Client: What is the target, and where is the site?

Consultant: It is the cyanobacterial heterocyst frequency control protein PatD, or possibly one domain of it. The site is mostly helical and rich in glutamate, glutamine and lysine.

Client: The target sequence is: MLPLSYRERYQVFLETLKQLQEHLHTDFNPKQLKAIFSQLQAQFQEEIMSLTGEELTGETRSRWQSSQTEVHRMMRLLQNDMMFLQTSRSSQTSQQRLTTVRDRVGKLIDFADAFTKE

The starting nanobody, numbered sequentially, is: QVKLEESGGGSVQAGGSLRLSCAASGHIYLILQMGWFRQVPGKEREGVARIFTGRGYTWYADSVRDRFTISQDNAKNTVYLQMNSLKLEDTAIYYCTLRAVLDDDDGEVKRVWGQGTQVTVSS

Here is the predicted structure of the unmutated complex.
């Protein structure tokens, strides 16, 4: 079981992910999407990457460390996808990128949601 | 350039109520989040309540859930924290904060902090 302080930080991260997901589906505005993603990145760096895992033991620490590594990888890939989405001029390229971004945000939501519950 | 003006702190007996206010002023393109953190001397600053200004979605730390309520006045870039059923452990310096895009050229989000206001709960 993760400590309460960990779960609360993932709750805030999850809320921003859901805001991004909503804007990807209903309010596609490049400036707003960039701003929401910038907030997500700041929350990730300030509140998630600052978690050390020192108070975690055994299987809980191993599972958390593995998932944290995957979350970091997905955040970096999402950064690239968001940059390409912002600069894309072709409607076909934009739709392919948007599909990729939506999928990646969905997976990040699944990770964060699991940590808010345990 | 951006200023956060906090008010409403003070002393109250346990079980009492206080209402904090925080108004943002200055050149702001888009506010994404406003909220309150608190800090007890010797401990890390902790999140208390946050509001995502677009949809008005609210988040609360478990320690204050159902006792504190955050609300906003979007027209005034102001956020309020209603604190009910105050406990001794709520004694802290309360900091207003925001995340906003200040310059619309790059869309980069900045965090701004208030100076803090003391809340003291006594028995």
């Amino acid at each position: 079981m993760l400590p309460l302080s960990y779960r609360e930080r993932y709750q805030v991260f999850l809320e921003t992910l859901k805001q991004l997901q909503e804007h990807l589906h209903t309010d596609f505005n490049p400036k707003q999407l960039k701003a929401i993603f910038s907030q997500l990145q700041a929350q990730f760096q300030e509140e998630i990457m600052s978690l050390t895992g020192e108070e975690l033991t055994g299987e809980t620490r191993s599972r958390w460390q593995s998932s944290q590594t995957e979350v970091h990888r997905m955040m970096r890939l999402l950064q690239n996808d968001m940059m390409f989405l912002q600069t894309s001029r072709s409607s076909q390229t934009s739709q392919q990128r948007l599909t990729t971004v939506r999928d990646r945000v969905g997976k990040l939501i699944d990770f964060a949601d699991a940590f808010t519950k345990e | 350039q951006v200023k956060l003006e906090e008010s409403g702190g003070g002393s109250v007996q346990a079980g009492g109520s206080l209402r904090l206010s925080c108004a943002a002023s200055g050149h702001i393109y888009l506010i994404l989040q406003m909220g309150w953190f608190r800090q007890v001397p010797g401990k890390e600053r902790e999140g208390v309540a946050r509001i995502f200004t677009g949809r008005g979605y609210t988040w609360y730390a478990d320690s204050v859930r159902d006792r504190f309520t955050i609300s906003q006045d979007n027209a005034k870039n102001t956020v309020y924290l209603q604190m009910n059923s105050l406990k001794l452990e709520d004694t802290a310096i309360y900091y207003c904060t925001l995340r906003a895009v200040l310059d619309d050229d790059d869309g980069e989000v900045k965090r701004v902090w208030g100076q803090g206001t003391q809340v003291t709960v006594s028995s």

Consultant: Every structure and binding outcome here is computed, not measured. Each design is compared with the incumbent, the best so far.

Client: Does V101Y bind less or more avidly than the starting nanobody?

Consultant: Far less avidly, by prediction. V101 in CDR3 rests against target A35, and with tyrosine no reliable binding arrangement emerges. The ring may be too bulky there.

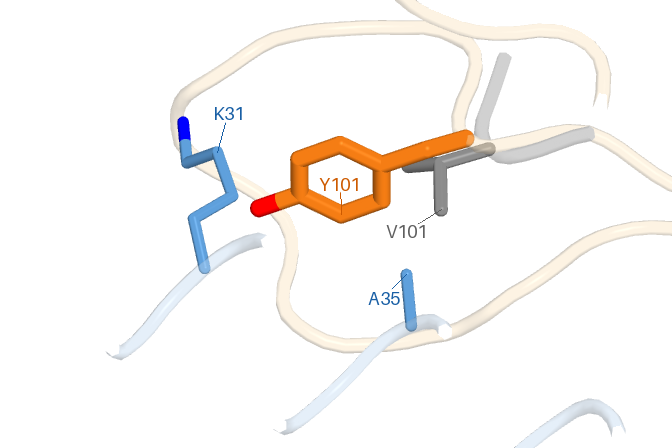
V101Y near target K31 and A35, with the old side chain gray, the new one orange and target residues blue. The close-ups each come from a single predicted structure, whose polar contacts are dashed; the text goes by what most predictions agree on, which may be fewer bonds.

Client: Evaluate D104Q/G107R against the incumbent.

Consultant: It is predicted to underperform badly. In CDR3, D104 grazes target K31, and G107 grazes target K34, A35 and S38; the variant has no dependable placement. Added positive charge near lysines could be responsible, but neither replacement is isolated.

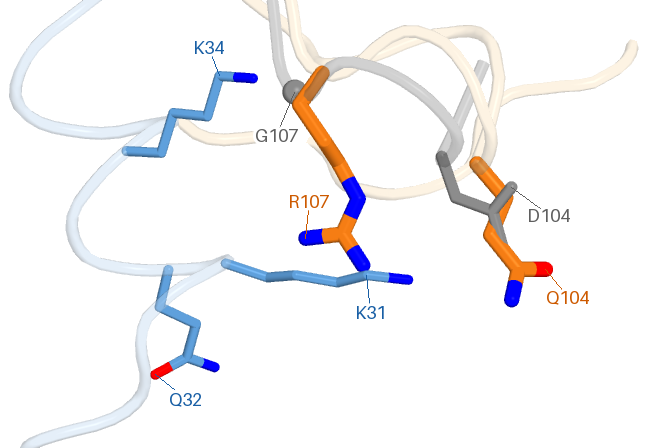
D104Q/G107R laid onto the earlier pose, near target K31, Q32 and K34.

Client: How does R55Q/D104E stack up?

Consultant: Far behind in the predictions, with no convincing complex. Glutamine cannot keep the salt bridge from CDR2's R55 to target E22, while glutamate lengthens the acid near target K31. Either could matter.

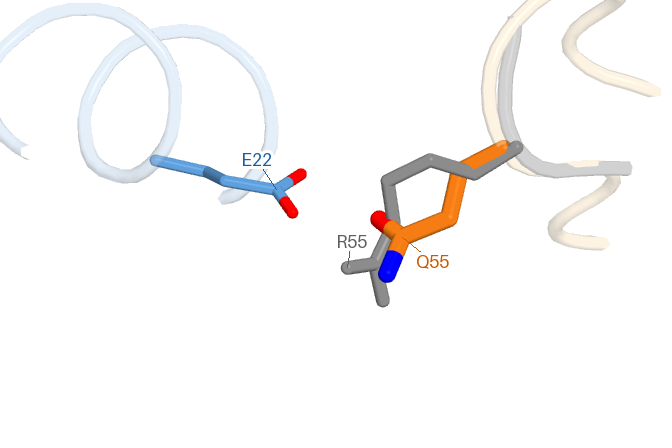
R55Q laid onto the earlier pose, near target E22.

Client: Is D106K worse at binding than the incumbent?

Consultant: Yes, it is predicted to be much worse. The backbone of CDR3's D106 hydrogen-bonds to target K34, and the variant cannot be placed reliably. Reversing the charge beside a lysine plausibly causes repulsion.

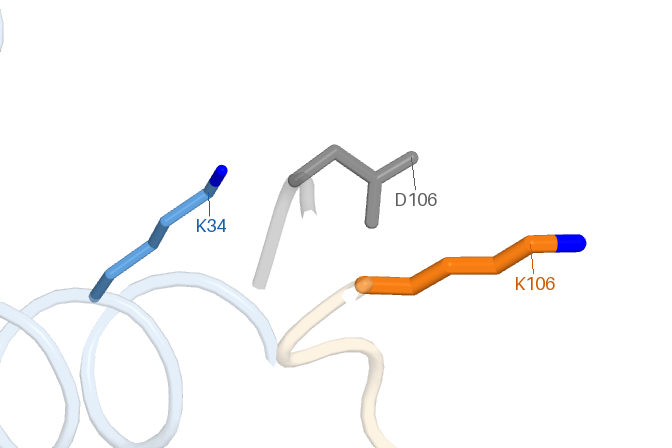
D106K near target K34.

Client: After R55K/G107H, does binding go down?

Consultant: Yes, predicted binding goes down. K55 trades the salt bridge to target E22 for packing and a backbone hydrogen bond, while H107 lies against target K31 and K34. Elsewhere some contacts form, but binder Y57, W59 and V101 lose packing. The blame cannot be divided between the replacements.

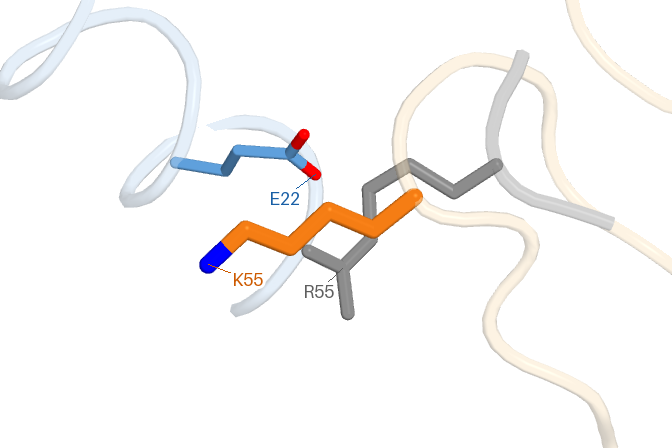
R55K near target E22.

Client: Does Q33R bind less or more avidly?

Consultant: Far less avidly, as modelled. Q33 in CDR1 only brushes target Q39 and Q43, and arginine yields no trustworthy complex. Crowding is possible, but such faint contacts explain little.

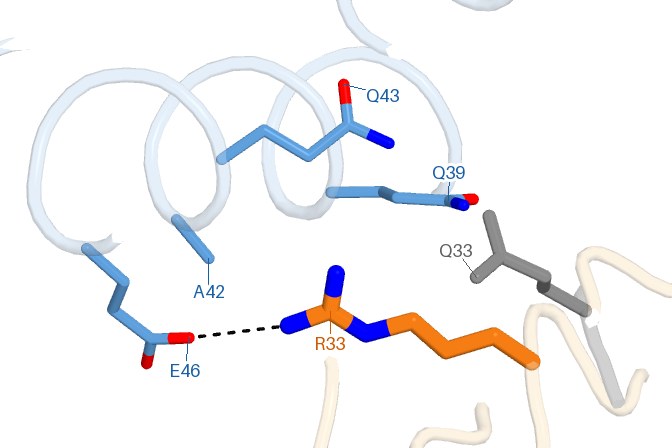
Q33R near target Q39, A42, Q43 and E46.

Client: Evaluate L32F against the incumbent.

Consultant: It is predicted to outperform it, and becomes the incumbent. Like leucine, this CDR1 phenylalanine sits against target A35 and Q39, perhaps covering them more fully. Binder Q33 and Y57 gain hydrogen bonds to target E47 and Q11 respectively, while binder F52 and D62 lose contacts.

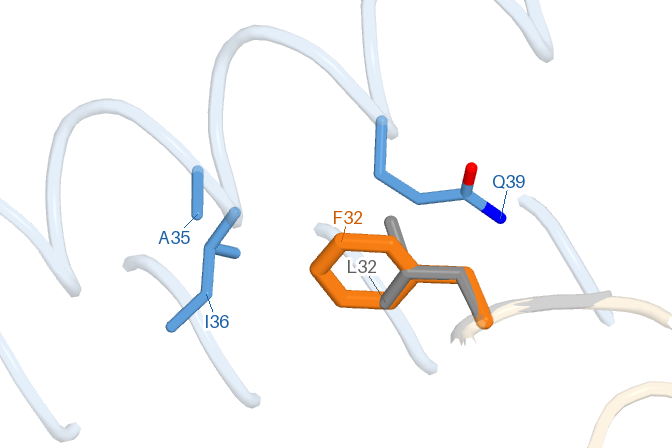
L32F near target A35, I36 and Q39, with the old binder laid onto the new pose.

Client: How does adding G107Y stack up?

Consultant: Far behind the incumbent, by prediction. Where glycine makes only glancing contact, tyrosine lies against target K31, K34 and A35, and its backbone hydrogen-bonds to target S38. However, those hydrogen bonds from binder Q33 and Y57 disappear, and binder R55 approaches the like-charged target K18. These costs may outweigh the local gain.

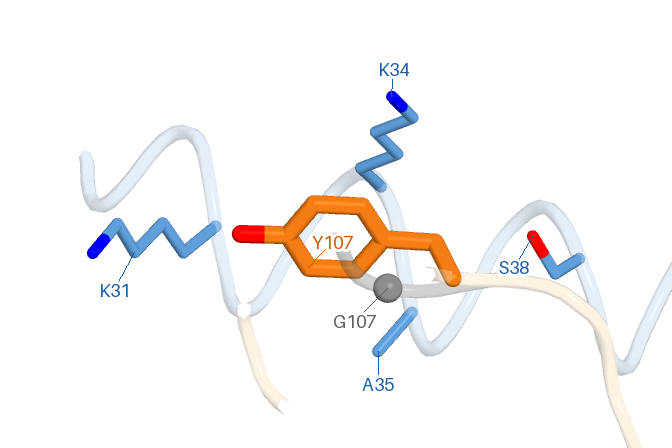
G107Y near target K31, K34, A35 and S38.

Client: Is L30M/G107Y worse than the incumbent?

Consultant: No, it is predicted to be better, and both replacements are carried forward. The binder shifts, and Y107 makes the same contacts with the same apparent costs. In CDR1, L30 hardly reaches target A35, whereas M30 nestles against target Q32, A35 and I36. Methionine is the only difference from the previous design, so it earns credit alongside Y107, perhaps because its flexible, nonpolar chain reaches farther. Its effect without Y107 is unknown.

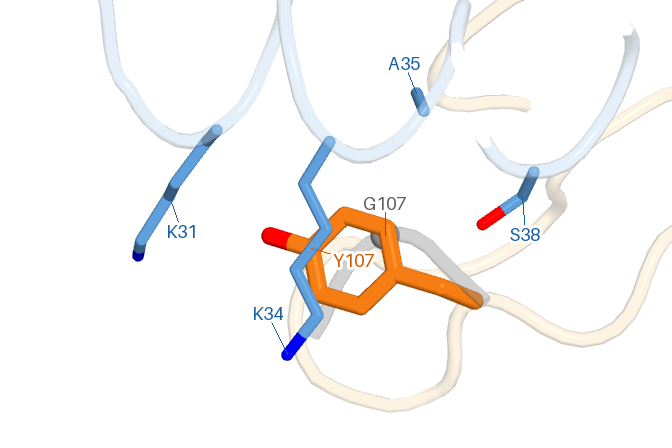
G107Y near target K31, K34, A35 and S38.

Client: After Y29F/V101R, does binding go down?

Consultant: Yes, predicted binding falls sharply, leaving no credible complex. CDR1's Y29 contacts target K31 and A35 and hydrogen-bonds to the backbone of target Q32. Phenylalanine lacks its hydroxyl, and R101 puts bulk and charge beside target A35. Either might be at fault.

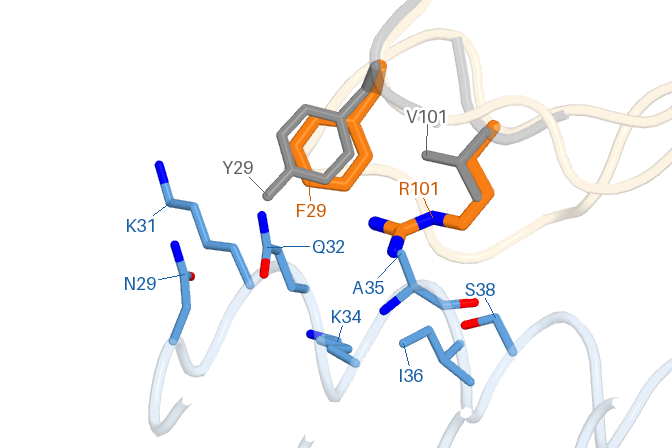
Y29F/V101R laid onto the earlier pose, near target N29, K31, Q32, K34, A35, I36 and S38.

Client: Does G54Y bind less or more avidly?

Consultant: More avidly, as modelled, making it the incumbent. G54 in CDR2 scarcely meets target Q19. Tyrosine lies along target K18, Q19 and E22 and hydrogen-bonds to E22, as suits a ring with a polar tip. That apparently outweighs binder R55 losing some packing and its salt bridge to E22.

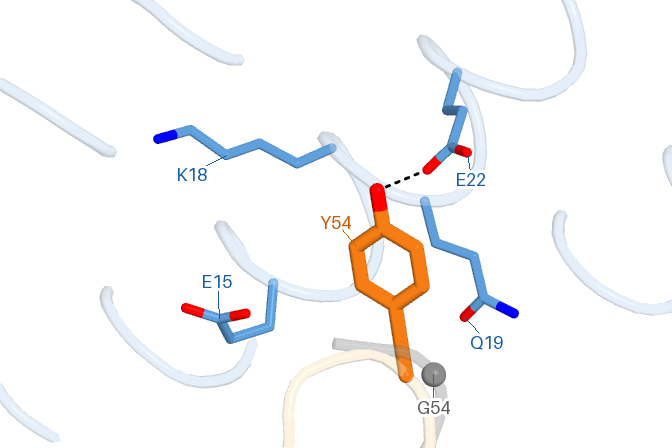
G54Y near target E15, K18, Q19 and E22.

Client: Evaluate V101F against the incumbent.

Consultant: It is expected to underperform badly. Valine's contact with target A35 gives way to no reliable arrangement. Since phenylalanine fares like tyrosine, bulk is a likelier problem than the hydroxyl.

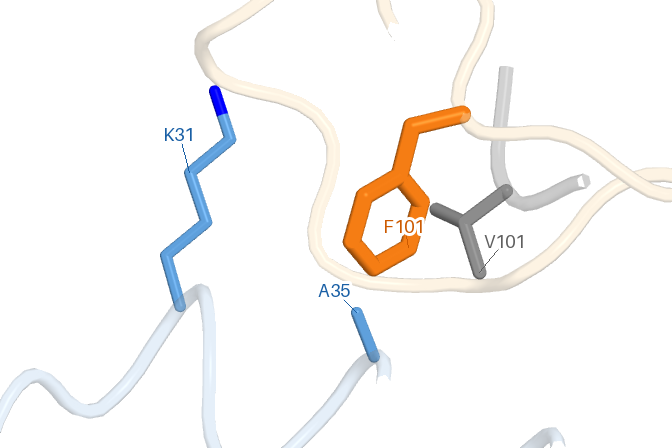
V101F near target K31 and A35.

Client: How does the reversion F32L stack up?

Consultant: Behind, in the predictions. Leucine still touches target A35, I36 and Q39, but the binder shifts. Despite new contacts elsewhere, binder Y29 leaves target K31 and A35, and binder M30 leaves target I36. The ring may help seat CDR1.

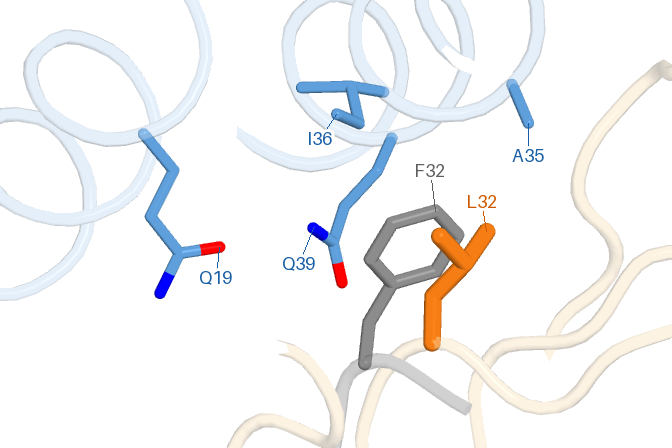
F32L near target Q19, A35, I36 and Q39.

Client: Is M30L/V101Y worse than the incumbent?

Consultant: Yes, far worse by prediction, with no dependable placement. It removes the methionine against target Q32 and I36 and puts a ring beside target A35. V101Y alone fares as poorly in the starting nanobody, so this says little about M30L.

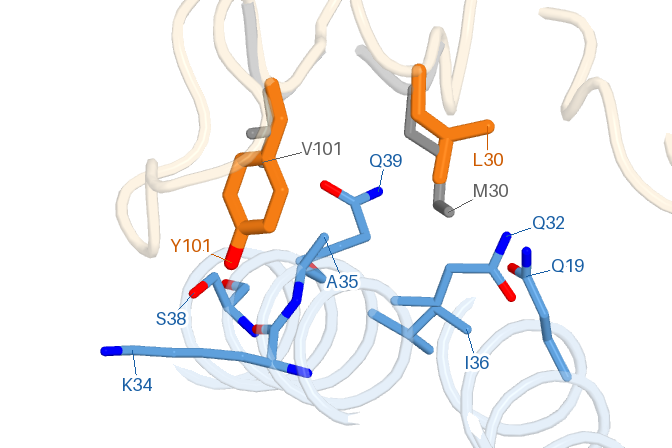
M30L/V101Y laid onto the earlier pose, near target Q19, Q32, K34, A35, I36, S38 and Q39.

Client: After F32A, does binding go down?

Consultant: Yes, predicted binding drops steeply. Alanine keeps the contact with target Q39 but loses target A35 and I36. The order of phenylalanine, leucine, then alanine suggests that this position rewards nonpolar bulk.

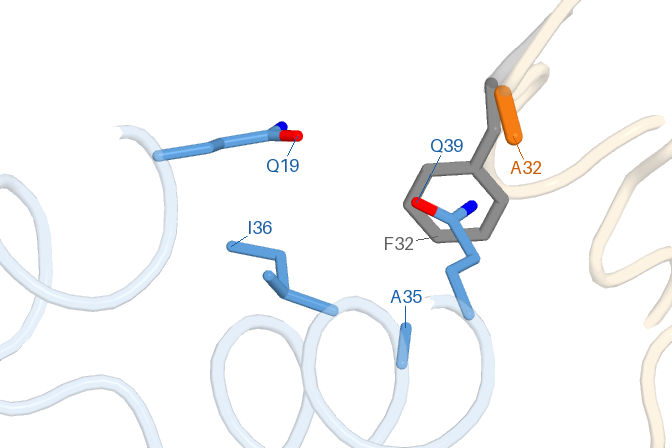
F32A near target Q19, A35, I36 and Q39.

Client: Which design is best overall?

Consultant: L30M/L32F/G54Y/G107Y, predicted to bind far better than the start, with a confidently modelled interface.

Its sequence is: QVKLEESGGGSVQAGGSLRLSCAASGHIYMIFQMGWFRQVPGKEREGVARIFTYRGYTWYADSVRDRFTISQDNAKNTVYLQMNSLKLEDTAIYYCTLRAVLDDDDYEVKRVWGQGTQVTVSS

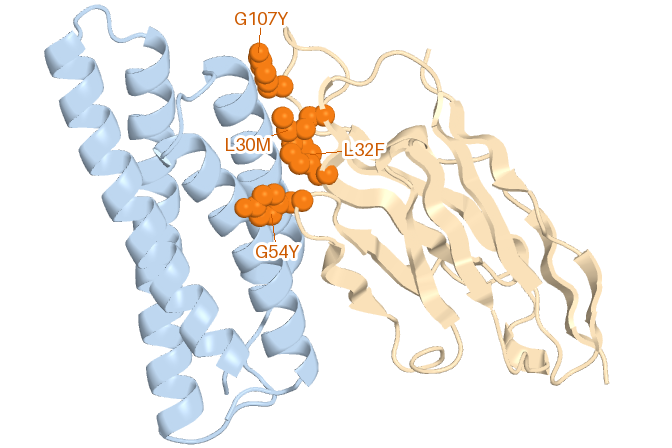
The whole final complex, with the target pale blue, the binder pale orange and side chains differing from the start as orange spheres.

Client: What does this target want from a binder?

Consultant: The predictions favor nonpolar coverage around target A35 and I36, with phenylalanine at binder position 32, methionine at 30 and a compact valine at 101. They favor tyrosine at 54, along target K18, Q19 and E22. Tyrosine at 107 covers target K31 and K34, but appears in an improved design only with M30.

Salt bridges surround this packing in the model: binder R50, R55, R65, R99 and D104 pair with target E47, E15, E8, E46 and K31 respectively, though their individual worth is unknown.

The predictions argue against rings at binder position 101, smaller side chains at 32, arginine at 33 and lysine at 106.